The target was a DUF1934 domain-containing protein from Eubacteriales.

Target sequence: MTKDVLISISGLQFEINEDEAIEVISVGDYHYRNEKHYILYEDVVPDENGKDELTKNMIKVGNNIVEITKKGANNVHMVFELGKKNMTLYNTPIGALMIGLNTTSLVVKESEEELLINIEYSLDINYSHVSDCAITIKVKNR

Starting minibinder: NNDPEEEFIRAEFLYTAEKLIERIGDDRLRERLRRLDRNDLEAVKRLLAIVMHLVIFGMRFRQ

All structures and binding outcomes here were computed predictions, not assay measurements.

## Step 1: R46N and L48W

In binder helix 3, R46 lay against target I16, and L48 against target I125 and V130. With both replaced, the variant scored far below the starting design, which remained the reference. No reliable pose emerged to explain this, though tryptophan may have been too bulky for the leucine site.

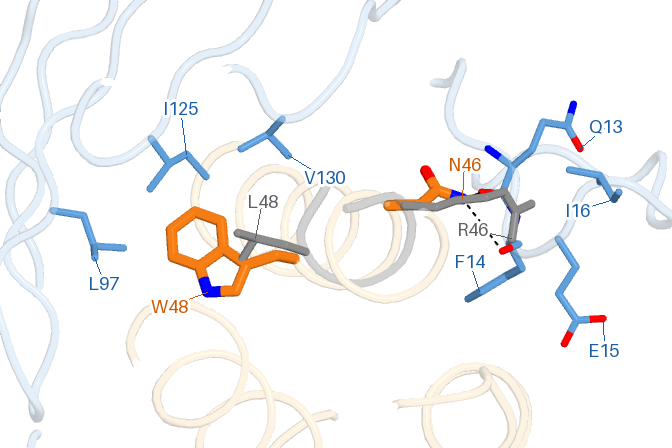
L48W and R46N are shown near target I16, I125 and V130, with old side chains gray, new ones orange and target residues blue. Only one of the repeated predictions is pictured each time, with dashes for its possible hydrogen bonds; the description keeps to bonds found in a majority of the models.

## Step 2: K45T and A49W

On helix 3, K45 touched target V130, while A49 only grazed target L12, L123, V130 and S131. Predicted affinity hardly moved, and the reference stood. T45 kept the V130 contact, and W49 reached target Q13, F14 and S131. The pose shifted and helix 2 lost contacts with target F14 and E15, perhaps cancelling the gains.

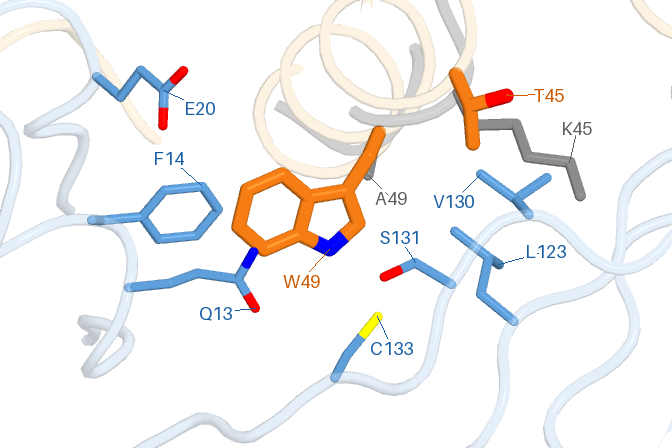
A49W and K45T are shown with target Q13, F14, V130 and S131.

## Step 3: I56L

I56, in helix 3, rested on target M78 and hydrogen-bonded through its backbone to target K70. Leucine was superior by the score, and this variant became the reference. L56 lost the hydrogen bond but added target Y90 and I99 to M78. Branching farther from the backbone probably suited this hydrophobic patch better.

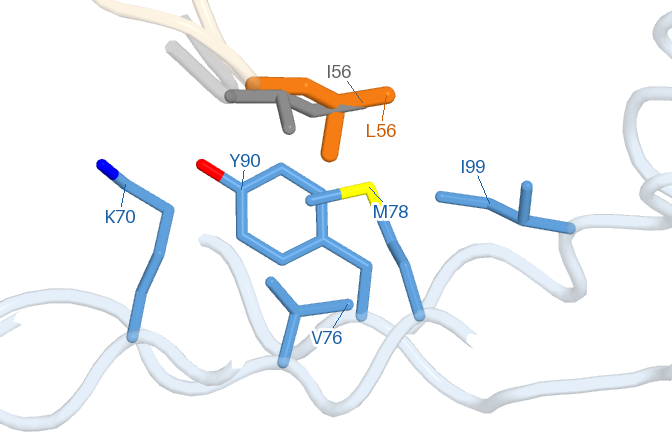
I56L is shown with target K70, M78, Y90 and I99.

## Step 4: R23Y and M59Y

R23 in helix 1 touched target P93, and M59 in the binder's C-terminal loop brushed target V24. Predicted affinity rose, so both substitutions were carried forward. Y23 lay against target P46, P93 and I94, hydrogen-bonding to target N74 and the P46 backbone, while Y59 met target I22. Tyrosine offers both a packing surface and a hydroxyl, which may have helped, but neither substitution was tested alone.

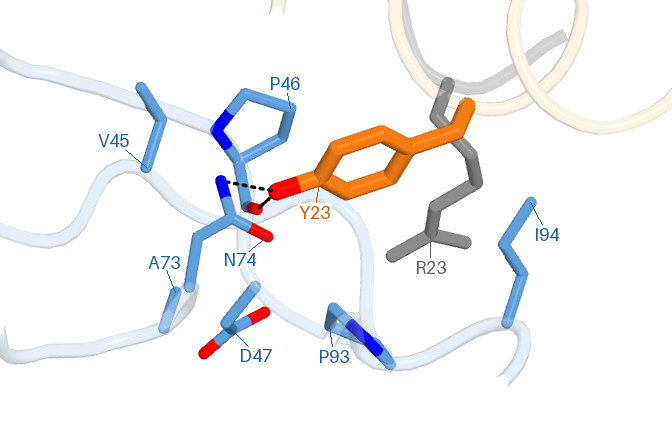
R23Y is shown with target P46, N74, P93 and I94.

## Step 5: A49L and G58P

Binder A49 now contacted target F14, and G58, just past helix 3, skimmed target V24 and D43. The pair was predicted to be very harmful and was dropped. L49 met target Q13, S131 and C133, P58 met target K70, and binder F57 lost target F80. Proline may have restricted a turn that needed glycine's flexibility, although leucine could also have been responsible.

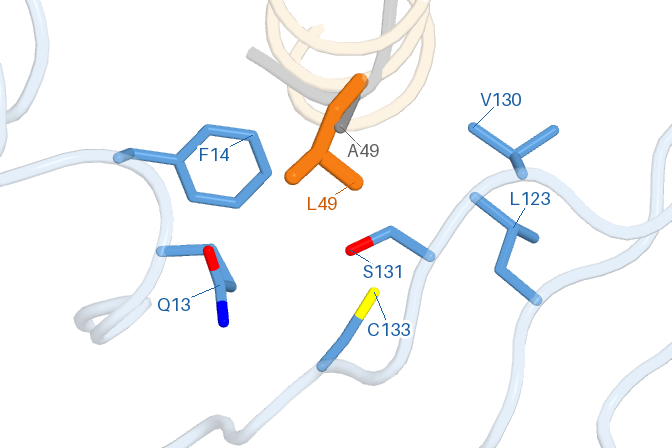
A49L is shown with target Q13, F14, S131 and C133.

## Step 6: Y23E and I24L

In helix 1, Y23 spanned target P46, N74, P93 and I94, whereas I24 had no consistent target partner. The variant scored about level with the reference and was not kept. E23 retained only P93, and L24 stayed off the interface. Renewed packing of binder K19 and L20 against target I94 and T92 may have compensated, or the tyrosine's contacts mattered little.

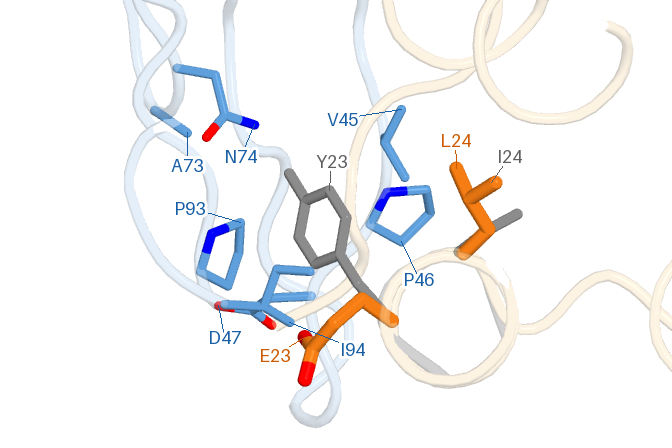
Y23E and I24L are shown with target P46, N74, P93 and I94.

## Step 7: E12L and A49V

E12 in helix 1 made only glancing contact with target N126, and A49 in helix 3 sat against target F14. Predicted affinity fell sharply, leaving the reference in place. L12 found no stable partner, V49 touched target C133, and binder H53 and F57 lost target I22 and F80, respectively. Valine favors helices less than alanine and may have disturbed helix 3, but its effect was not isolated.

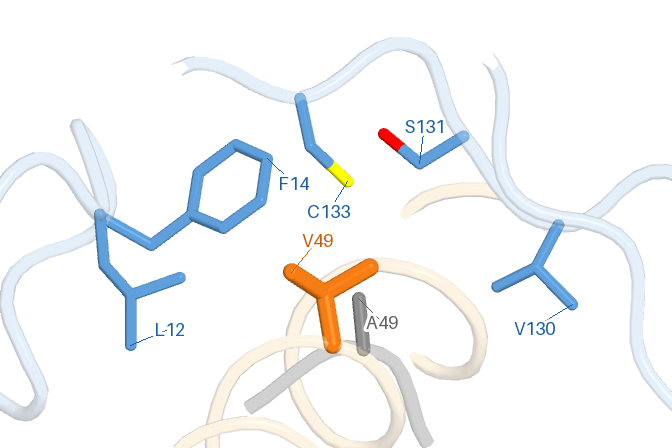
A49V is shown with target F14 and C133.

## Step 8: T16I and V55A

T16 in helix 1 contacted target L97, while V55 in helix 3 engaged target Y90 through packing and a backbone hydrogen bond. This variant scored above the reference and replaced it. I16 covered target I94 and L97, A55 kept both Y90 interactions, and binder M52 also reached Y90. Isoleucine plausibly suited its nonpolar neighbors, and alanine may have made room around Y90; either could account for the gain.

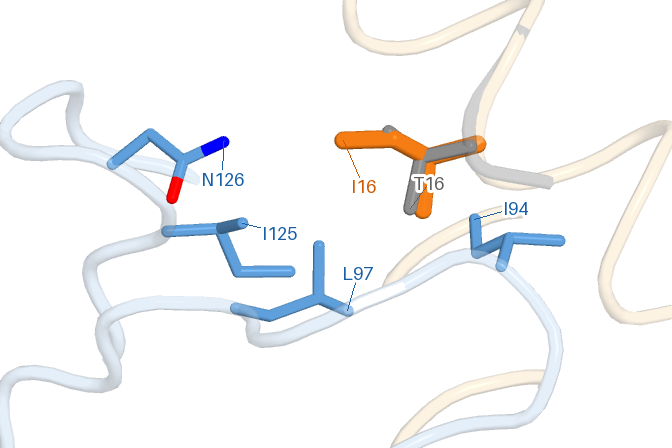
T16I is shown with target I94 and L97.

## Step 9: F13I and L56R

F13 in helix 1 covered target I125, S128, H129 and V130, and L56 in helix 3 contacted target V76, M78 and Y90. The result was far inferior by the score and was discarded. I13 barely reached V130, while R56 kept leucine's neighbors. Lost aromatic packing and a charge in hydrophobic surroundings were both likely costs.

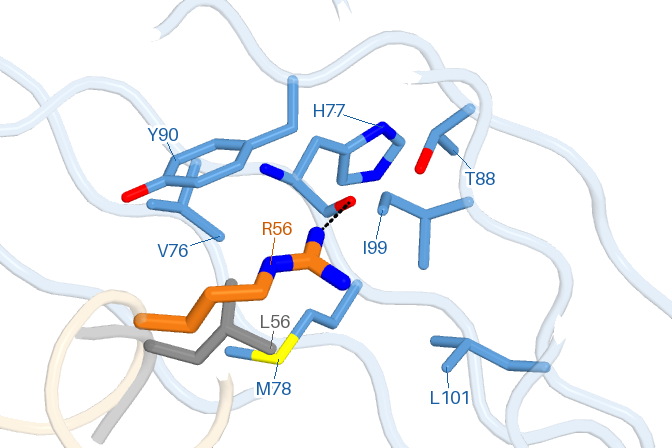
L56R is shown with target V76, M78 and Y90.

## Step 10: R60V and R62M

Neither arginine, both in the binder's C-terminal loop, held a lasting target contact. Replacing them was predicted to be harmless but offered no clear gain, so the reference stayed. V60 touched target D43, V45 and T55, and M62 touched target D47. Nonpolar side chains probably gained little on this partly acidic surface.

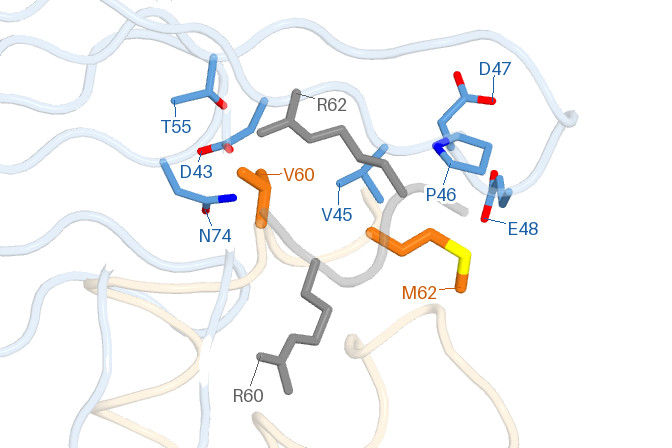
R60V and R62M are shown near target D43, V45, D47 and T55, with the old binder overlaid on the new pose.

## Step 11: M52I

From helix 3, M52 reached target Y90, L97, L123 and I125. This single substitution scored far below the reference and was rejected. I52 kept only I125, and helix 1 lost contacts too. The shorter, β-branched side chain apparently could not fill the space reached by flexible methionine.

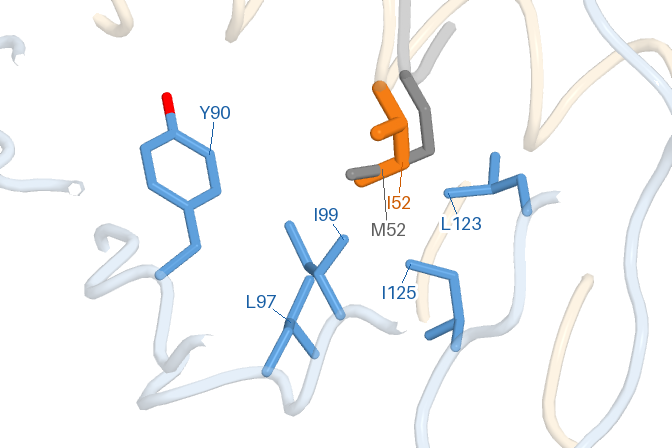
M52I is shown with target Y90, L97, L123 and I125.

## Step 12: A49Q and L56F

In helix 3, A49 lightly touched target Q13, V130 and S131, and L56 lay against target V76, M78 and Y90. Predicted affinity was essentially unchanged, and neither substitution was retained. Q49 contacted target S131 and C133 and hydrogen-bonded to the target D132 backbone. F56 met target M78, I99 and L123, suggesting that the patch could accept a nonpolar ring.

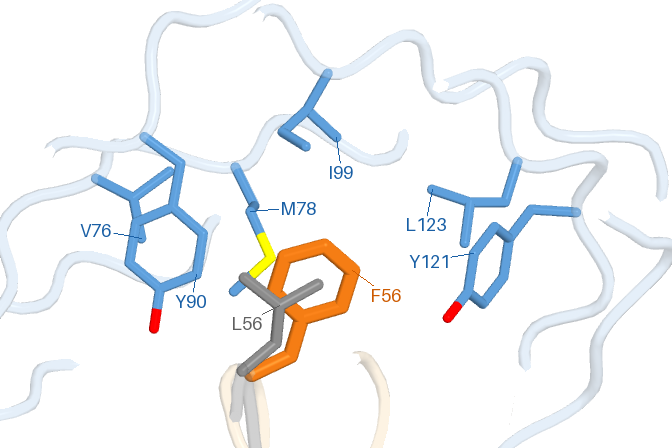
L56F is shown with target M78, I99 and L123.

## Step 13: I9Q and L56Y

Binder I9, in helix 1, rested on target S128, and binder L56 on target V76, M78 and Y90. A steep fall in predicted affinity ruled the pair out. Q9 hydrogen-bonded to S128 and Y56 added target I99, but the pose shifted and helix 1 lost other contacts. Burying tyrosine's hydroxyl may have been costly, although I9Q could have contributed.

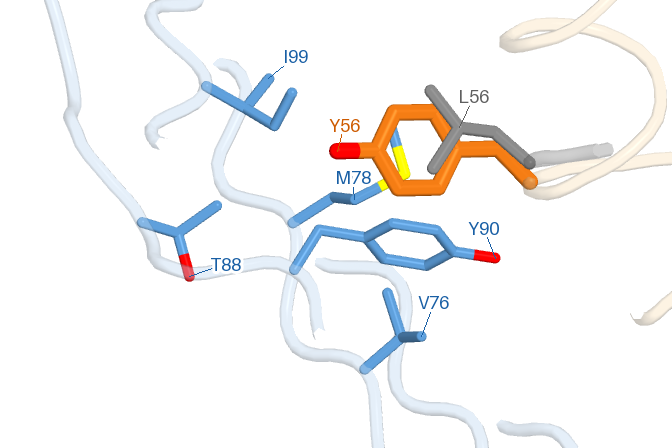
L56Y is shown with target V76, M78, Y90 and I99.

## Step 14: Y59M and R62K

In the binder's C-terminal loop, Y59 touched target V24 and D43 and hydrogen-bonded to the target I25 backbone; R62 had no regular partner. The variant scored on a par with the reference, which was retained. M59 kept only V24, and K62 remained unengaged, suggesting that tyrosine's extra contacts were dispensable.

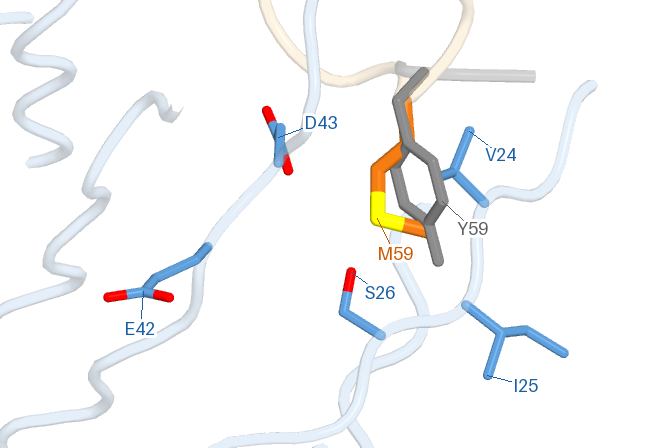
Y59M is shown with target V24, I25 and D43.

## Step 15: D3S and Y59M

D3, in the binder's N-terminal loop, lacked a persistent target contact, while binder Y59 engaged target V24, I25 and D43. The pair was predicted to be helpful and entered the reference. S3 stayed off the interface, but M59 now lay along target I9, S10, G11, I22 and E23, and binder H53 hydrogen-bonded to target Y121. This seating may explain the gain. However, Y59M brought none alongside R62K, and the contacts did not reveal what D3S contributed.

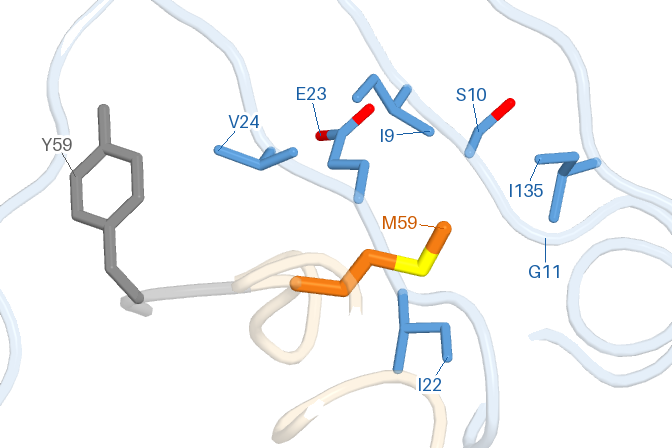
Y59M is shown near target I9, S10, G11, I22 and E23, with the old binder overlaid on the new pose.

## Step 16: K19Y

K19 in helix 1 leaned on target I94. Tyrosine was markedly inferior by the score, so lysine stayed. Y19 touched target T92, P93 and I94, but the pose moved, and binder L20 and Y23 lost T92 and P93, respectively. The ring seemed to gain its contacts by displacing its neighbors.

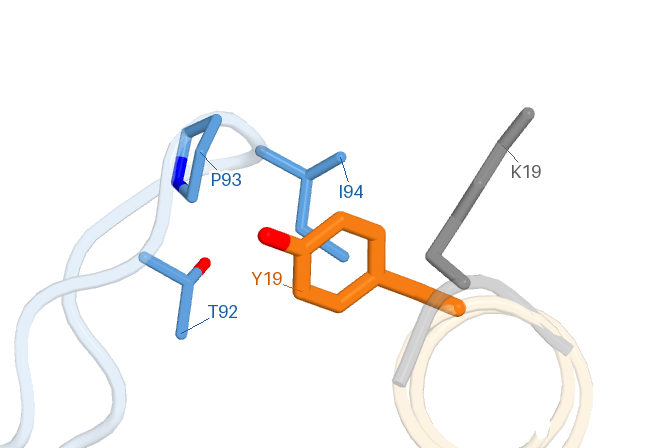
K19Y is shown with target T92, P93 and I94.

## Final design

The best design came from step 15 and scored far above the start. It carried D3S, T16I, R23Y, V55A and I56L, with position 59 back at methionine.

Final sequence: NNSPEEEFIRAEFLYIAEKLIEYIGDDRLRERLRRLDRNDLEAVKRLLAIVMHLALFGMRFRQ

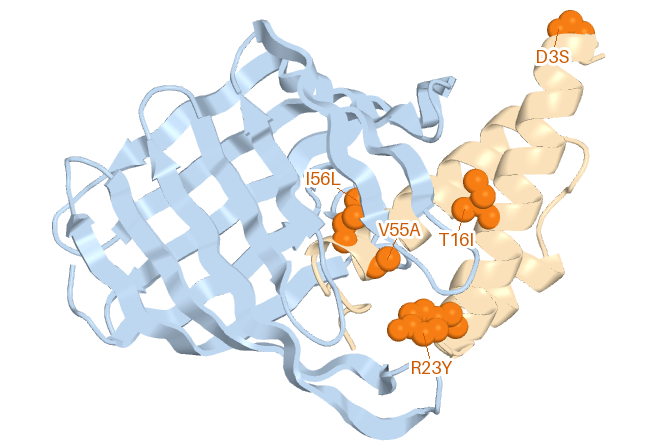
The final complex is shown with the target pale blue, the binder pale orange and side chains differing from the start as orange spheres.

## What the predictions favored

The predictions favored a hydrophobic core on binder helix 3. Flexible M52 reached target Y90, L123 and I125, and L56 met target M78 and Y90; single substitutions supported both choices over isoleucine. Binder L48 on target I125 and V130, and the untested F57 among target I68, M78, F80 and I135, extended this core. Alanine sufficed at binder position 55, whose hydrogen bond came from the backbone.

On helix 1, the favored design placed aromatic F13 over target S128 to V130, nonpolar I16 on target L97, and slender K19 on target I94. Binder positions 23, 60 and 62 appeared tolerant, and position 59 accepted methionine or tyrosine.

The clearest substitutions to avoid were M52I and K19Y. Evidence from pairs also argued against arginine or tyrosine at binder position 56, leucine or valine at 49, tryptophan at 48, isoleucine at 13 and proline at 58. Size alone did not explain position 49, since pairs containing tryptophan or glutamine there were neutral. Added contacts often failed to raise predicted affinity, particularly when the pose shifted.